The target was an AMP-binding enzyme from the Terrabacteria group, or possibly one domain of it: MARRDESGYMWIVDRKKDIIITGGVNVYPREIEDVLTACPQVADAAVVGVPHPEWGETVAALVVPRDESDPPDAEQIKDFCRQRLADYKVPRLIKFASAIPRNPTGKVLKEDVKKFF

The starting design was an 85-residue minibinder: SLEELRDKYIDEGIEKFENLAKENGFKNLNFSEEDKKLIRELFKKYKDPDEIVKEALKNGIVDNEFMAKRLVEIIYKELLKRLEQ

Folding the sequences together gives this model.
């Protein structure tokens, strides 16, 4: 997938296979990941779609707290997202981990992230 | 009457759909009384759920086909459950 910045330059943000479809609406993980990593209490994050019986998929986030001894709770993260995202884009499922699964080049392994849900 | 009871169960299905949608962040799916009246009339007029889905979309009751199918499915399941008793 490609997006255009205000100068008209194009760059790739999300893979087509990683786009989440919830209730017939496309949700782009990179948009939500950018919001999550702007949260002061979040060191890293990955966003995936997980199966949902009513809506096909729902939005799930795996979050690495910046301080493992004082992590935020899921509602604090959801509140931060609600201020910056339309409501259906806010993760319904949030889980915490010490690291996001990545390959040696640093790419997030989304199928491994899904296994947390 | 059977018609009044059927309308009651359709309304219950609508409310179930609204609650599920709100939980997932689709807060703009609050149906007006005019929308509910139209939904009841569609279920009275058509036996085929696909025709109800088509008309719900045409009349702007829901924004996309997925939502229309889900709405119709929830209402139909409620009707089937209640009226078979």
């Amino acid at each position: 997938m490609a997006r255009r910045d205000e100068s008209g330059y194009m760059w790739i943000v999300d893979r087509k296979k990683d786009i989440i479809i919830t209730g017939g609406v496309n949700v782009y993980p990179r948009e939500i990941e950018d919001v999550l990593t702007a949260c002061p209490q979040v060191a890293d994050a990955a966003v995936v779609g997980v199966p949902h019986p009513e809506w096909g998929e729902t939005v799930a986030a795996l979050v690495v707290p910046r301080d493992e001894s004082d992590p935020p709770d899921a509602e604090q993260i959801k509140d931060f997202c609600r201020q910056r995202l339309a409501d259906y884009k806010v993760p319904r499922l949030i889980k915490f981990a010490s690291a996001i699964p990545r390959n040696p080049t640093g790419k997030v392994l989304k199928e491994d992230v899904k296994k947390f849900f | 009457s059977l018609e009044e009871l059927r309308d009651k169960y359709i309304d219950e299905g609508i409310e179930k759909f609204e609650n599920l949608a709100k939980e997932n962040g689709f807060k703009n799916l609050n149906f007006s009384e005019e929308d509910k009246k139209l939904i009841r009339e569609l279920f009275k007029k058509y036996k085929d759920p696909d025709e109800i889905v088509k008309e719900a979309l045409k009349n702007g009751i829901v924004d996309n086909e997925f939502m229309a199918k889900r709405l119709v499915e929830i209402i139909y399941k409620e009707l089937l459950k209640r009226l078979e008793q």

The site on the target comprised T22, V25, H52, W55, G56 and T58 in strands, G23, G24, E54 and R92 in loops, and D87 and Y88 in helices. The starting binder met it with helix 1, the loop after that helix, and helix 4 with the loop leading into it. All structures here were computed, and each verdict came from a prediction of the interface, with no affinity measured.

The first step was F66T. In helix 4 of the binder, F66 lay against target G23, G24 and W55. The model said that the replacement weakened the interface, and it was dropped. T66 still reached the glycines but no longer touched the tryptophan. Glycine leaves the backbone exposed as a flat surface, and a phenyl ring could probably cover both that surface and the neighbouring indole, whereas threonine was too short.

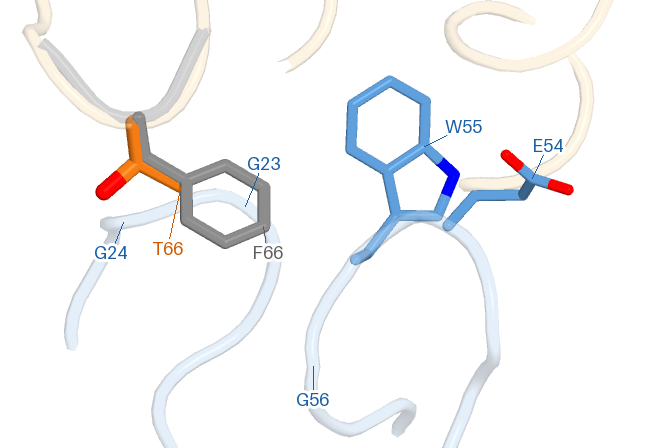
F66T beside target G23, G24, E54, W55 and G56, with the old side chain in gray, the new one in orange and the target's residues in blue. These views use one predicted model apiece and draw its polar contacts as dashes; the text counts only contacts that most of the models share.

Next came M67Q, also in helix 4, where the methionine rested on target G23 and W55. Modelled in complex with the target, the variant seemed a stronger binder, and it became the best design so far. Q67 donated a hydrogen bond to the backbone of target G23, and binder N64 gained one to the backbone of target G24. Glutamine has roughly the reach of methionine but ends in an amide, which likely suited the exposed backbone of this turn.

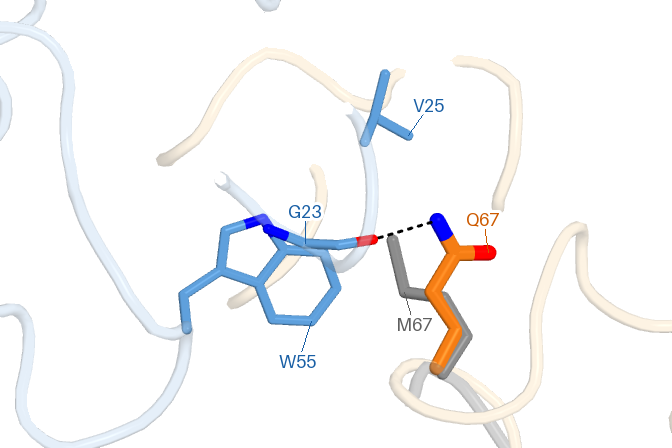
M67Q with target G23, V25 and W55.

The third step combined K27H, N64V and Q67T. Binder K27, in the loop after helix 1, touched target D87, while N64 and Q67 hydrogen-bonded to the glycine turn. The variant was expected to bind far less tightly than the best design so far and was discarded. H27 gained a hydrogen bond to target D87, but V64 merely rested on target G24, T67 hardly reached target G23, and binder L20 lost contact with target W55. Losing the amides at the turn was a plausible cause, although the three replacements could not be separated.

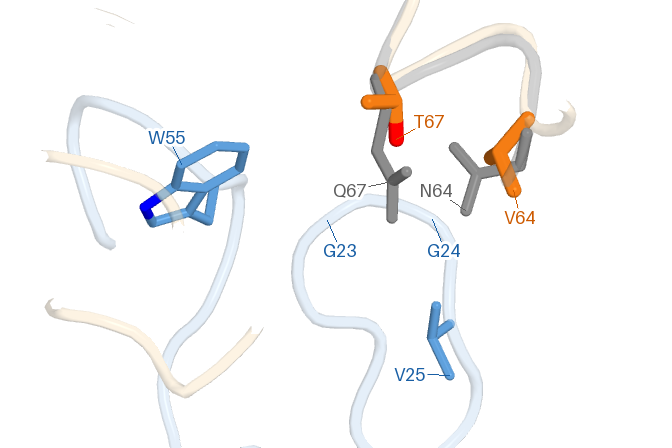
N64V and Q67T with target G23, G24, V25 and W55.

N24H, G25A and Q67R were then made together. Binder N24, at the end of helix 1, now lay against target W55; G25 shared a backbone-to-backbone hydrogen bond with target Y88; and Q67 bonded to target G23. According to the model, the set greatly weakened the interface, and it was not kept. The binder could not be placed with confidence, so there were no new contacts to read. A glycine just past a helix often adopts a conformation that other residues find costly, making G25A one suspect among three.

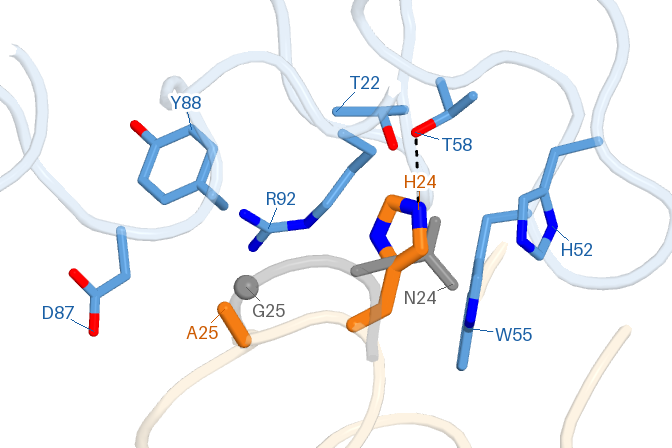
N24H and G25A with target T22, H52, W55, T58, D87, Y88 and R92.

The fifth step made E23F, N24K and G25Q. In helix 1, the backbone of binder E23 hydrogen-bonded to target R92, while N24 and G25 met target W55 and Y88 as before. In the modelled complex this appeared to be a much weaker binder, and it was set aside. Again no reliable pose emerged. Three neighbouring residues had grown larger where the backbones came close, so crowding or a distorted helix end may have been responsible.

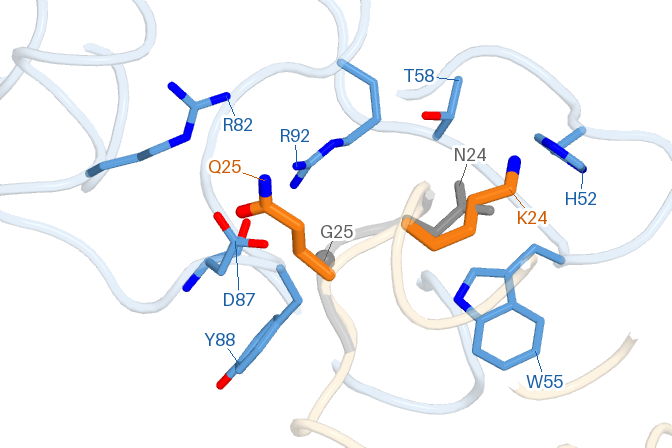
N24K and G25Q, laid onto the earlier design's pose, with target H52, W55, T58, R82, D87, Y88 and R92.

E23K, L29V and R70A followed. Binder E23 made its backbone bond to target R92, and the loop residue L29 touched target W55. R70, in helix 4, lay against target E54 and W55, engaging E54 through both a salt bridge and a hydrogen bond to its backbone. The prediction was for much looser binding than the best design so far, which stayed in place. The pose was too uncertain to interpret. Shortening two side chains around the tryptophan and putting a positive charge near a target arginine could each have contributed.

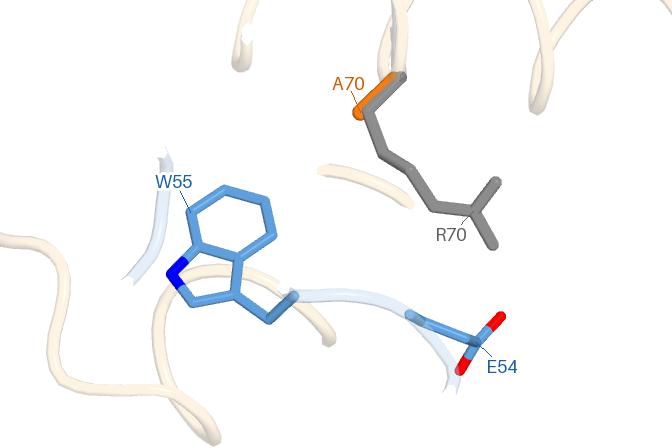
R70A, laid onto the earlier design's pose, with target E54 and W55.

The seventh step was Q67E alone, at the binder glutamine that bonded to the backbone of target G23. The model indicated a far weaker interface, and the glutamine stayed. No dependable pose was found. Glutamate is nearly the same shape as glutamine, but it is charged and cannot ordinarily donate a hydrogen bond, so it was probably a poor partner for a backbone carbonyl.

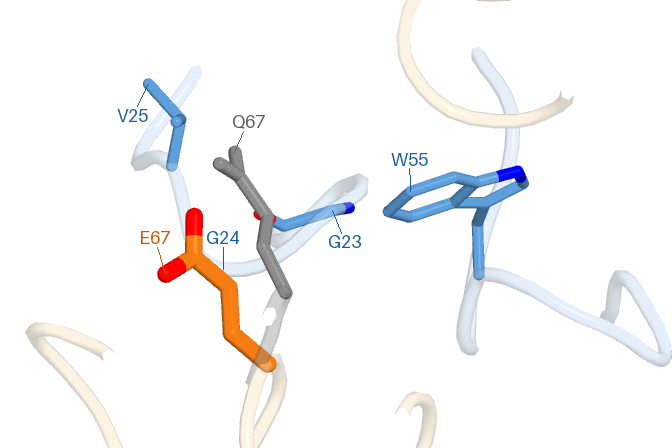
Q67E with target G23, G24, V25 and W55.

F17I changed a residue in binder helix 1 that leaned on target W55. Modelled with the target, the variant seemed no different as a binder, and F17 was retained. The isoleucine touched the tryptophan too, suggesting that this position could be served by a hydrophobic side chain without an aromatic ring.

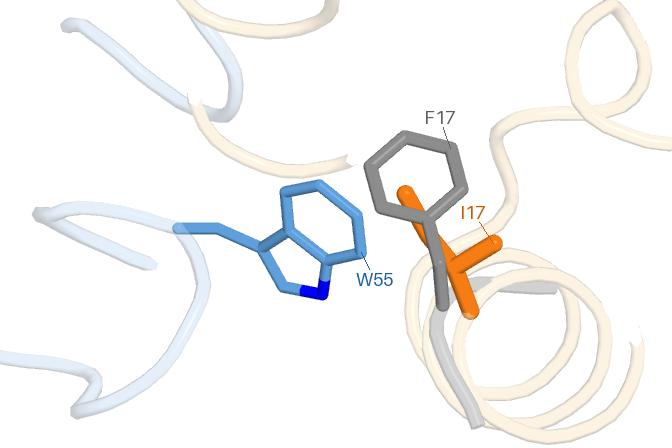
F17I with target W55.

The ninth step made Q67R on its own, again replacing the amide that bonded to target G23. This variant was predicted to bind far less tightly than the best design so far and was rejected. R67 kept a hydrogen bond to the G23 backbone, but binder N64 lost its bond to target G24. A donor alone was evidently not enough. With both glutamate and arginine faring much worse than the original methionine had, the position seemed to prefer an uncharged side chain of moderate length.

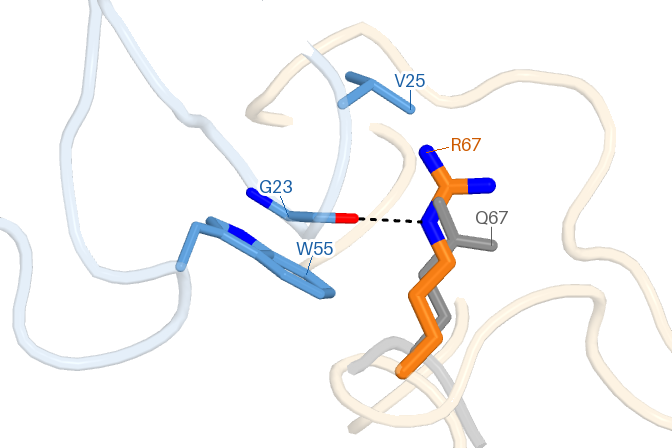
Q67R with target G23, V25 and W55.

Next was E34K, in binder helix 2, where the glutamate had no consistent contact with the target. The model said that it strengthened the interface, and it was carried forward alongside M67Q. K34 had no consistent contact either, so the contacts did not explain the gain. An effect on overall charge or on the binder's own fold was possible, but only as conjecture.

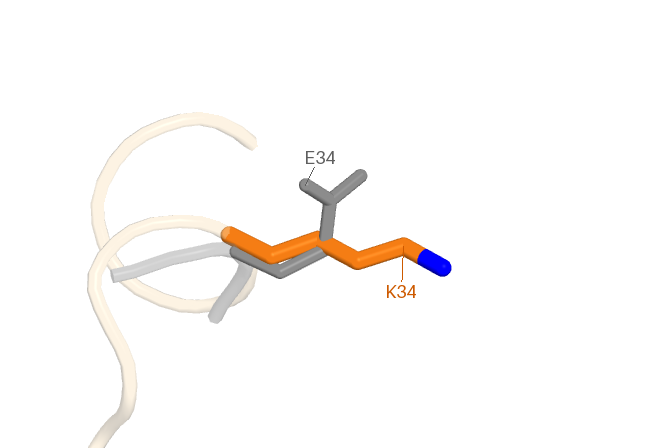
E34K, with no target residue near enough to be drawn.

The eleventh step was R70Q. The binder arginine had a salt bridge and a backbone hydrogen bond with target E54, and it lay against both E54 and W55. In complex with the target, the modelled variant looked like a weaker binder, so R70 remained. Q70 kept its contact with E54 and the bond to that backbone, and binder N24 gained a hydrogen bond to target T58. The salt bridge and the tryptophan contact were gone, however, which suggested that arginine's charge, its length, or both had been useful.

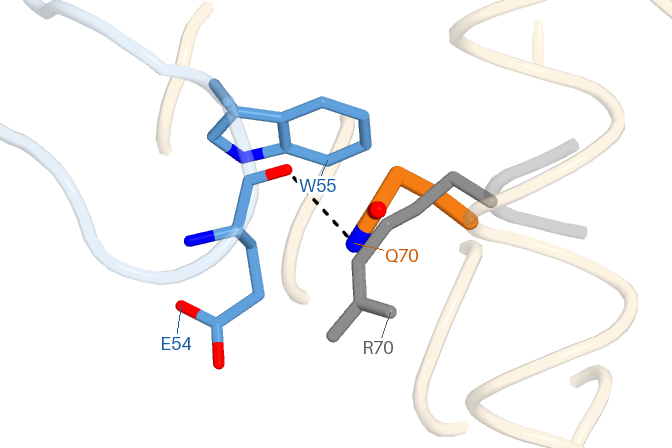
R70Q with target E54 and W55.

E23F was then made alone, at the binder residue whose backbone bonded to target R92. It was expected to bind much less tightly than the best design so far and was not adopted. The backbone bond survived, and hydrogen bonds even appeared from binder L20 to target W55 and from binder N24 to target T22 and T58. Meanwhile binder F26 lost target V25, and binder L29 lost target W55. The loop's packing may have mattered more than the added bonds, but the contacts did not show why this replacement disturbed it.

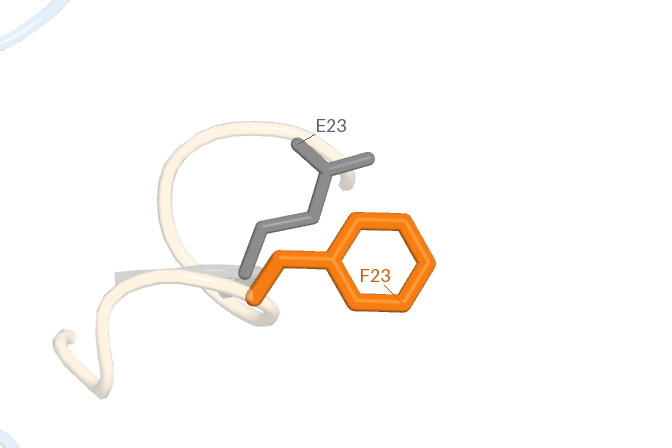
E23F, with no target residue within drawing range.

The thirteenth step joined L20I, N24Q and V53A. In binder helix 1, L20 lay against target E54 and W55, and N24 against W55; V53, in helix 3, had no lasting target contact. The model reported a stronger interface, and all three replacements entered the best design so far. I20 made the same contacts as the leucine, and A53 stayed clear of the target. Q24 kept the tryptophan contact and added hydrogen bonds to target H52 and T58. Its extra methylene plausibly brought the amide within better reach of them, though the gain could be credited only to the set.

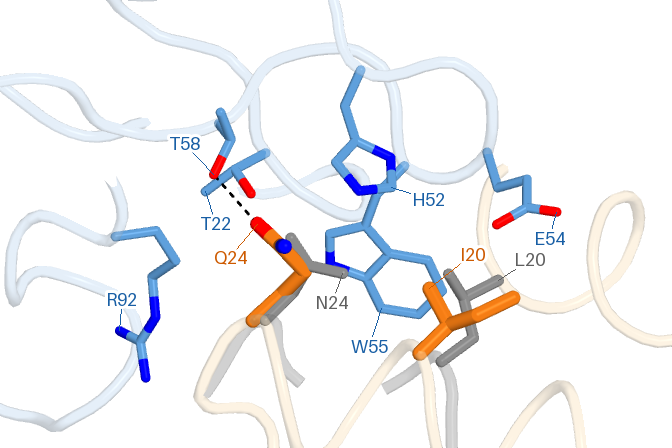
N24Q and L20I with target T22, H52, E54, W55, T58 and R92.

F26Q altered the binder loop residue that nestled among target T22, G23, V25, W55 and Y88. The modelled complex pointed to a much weaker binder, and the phenylalanine was kept. Q26 hydrogen-bonded to the backbone of target T22 and still touched W55 and Y88, but it lost G23 and V25, and binder R70 slipped off target W55. A flexible polar chain probably could not fill this largely nonpolar hollow as the ring had.

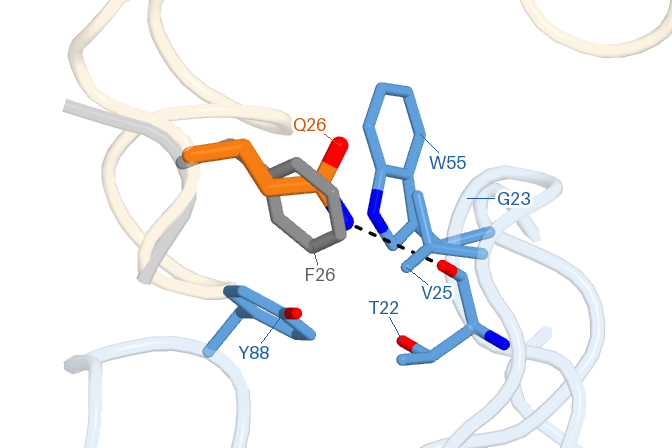
F26Q with target T22, G23, V25, W55 and Y88.

The fifteenth step was L29D, in the same binder loop, where the leucine rested on target W55. The variant was predicted to bind far more loosely than the best design so far and was dropped. D29 made no persistent contact with the target. A short, charged side chain favours water, so it likely left part of the indole uncovered and may also have unsettled the loop.

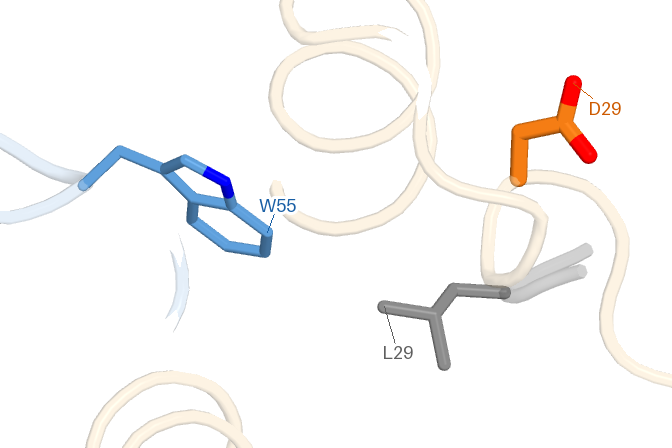
L29D with target W55.

K22Y, F26W and N64L were made together. Binder K22, in helix 1, had no regular target contact, F26 filled the hollow between target W55 and Y88, and N64 bonded to the backbones of target G23 and G24. The model said that the combination sharply weakened the interface, and it was discarded. No trustworthy pose resulted. Tryptophan may have been too large for the hollow, and leucine could not make the asparagine's hydrogen bonds, but neither effect was isolated.

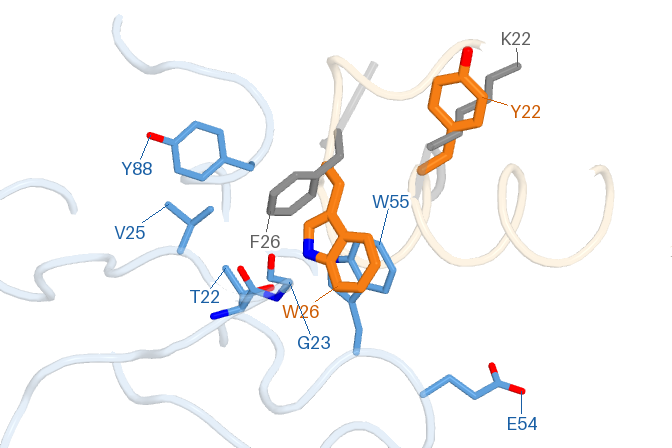
F26W and K22Y, laid onto the earlier design's pose, with target T22, G23, V25, E54, W55 and Y88.

The seventeenth step was Q24A. The binder glutamine hydrogen-bonded to target H52 and T58 while lying against W55. Modelled with the target, the variant appeared a far weaker binder, and Q24 stayed. A24 still touched the tryptophan and made a backbone bond to target R92, but the bonds to H52 and T58 vanished. This supported a real role for the glutamine side chain, without showing how much of the earlier three-part gain it had supplied.

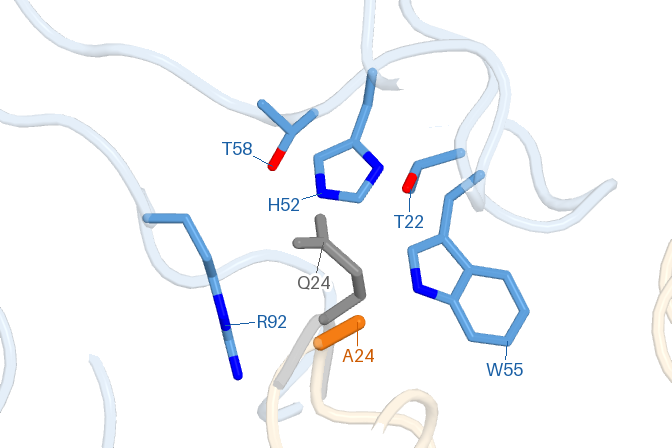
Q24A with target T22, H52, W55, T58 and R92.

The best design overall came from the thirteenth step and carried L20I, N24Q, E34K, V53A and M67Q. It was predicted to bind far better than the starting design, with a confidently modelled interface. Its sequence was: SLEELRDKYIDEGIEKFENIAKEQGFKNLNFSEKDKKLIRELFKKYKDPDEIAKEALKNGIVDNEFQAKRLVEIIYKELLKRLEQ

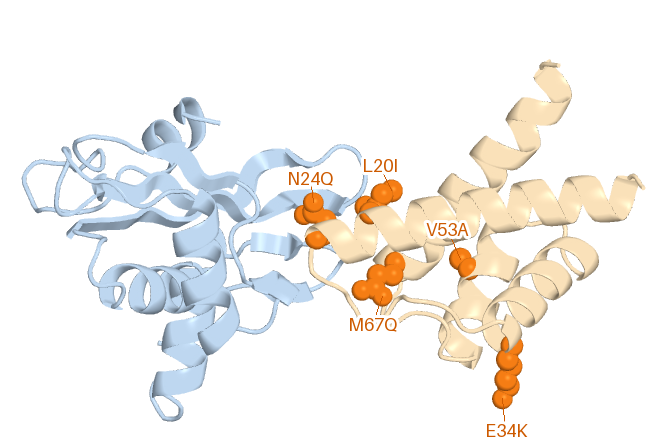
The whole final complex, with the target in pale blue, the binder in pale orange and the side chains that differ from the start as orange spheres.

Taken together, the predictions favoured a binder that surrounded target W55 with nonpolar surface. That meant phenylalanine at binder positions 26 and 66, leucine at 29, and hydrophobic residues at 17 and 20, with phenylalanine and isoleucine about equal at 17. Around this core they favoured uncharged amides, with N64 and Q67 facing the backbone of target G23 and G24, and Q24 reaching target H52 and T58. Arginine was preferred at binder position 70, beside target E54. Binder E23 and G25, whose backbones met target R92 and Y88, were best left alone, although G25 was only ever changed in combination. Lysine at 34 was favoured for reasons the contacts did not reveal.

The predictions argued against a charge of either sign at binder position 67, phenylalanine at 23, alanine at 24, and polar replacements at 26, 29 or 66. They also warned against trading packing for hydrogen bonds by default, since several variants gained such bonds and were still predicted to bind less well.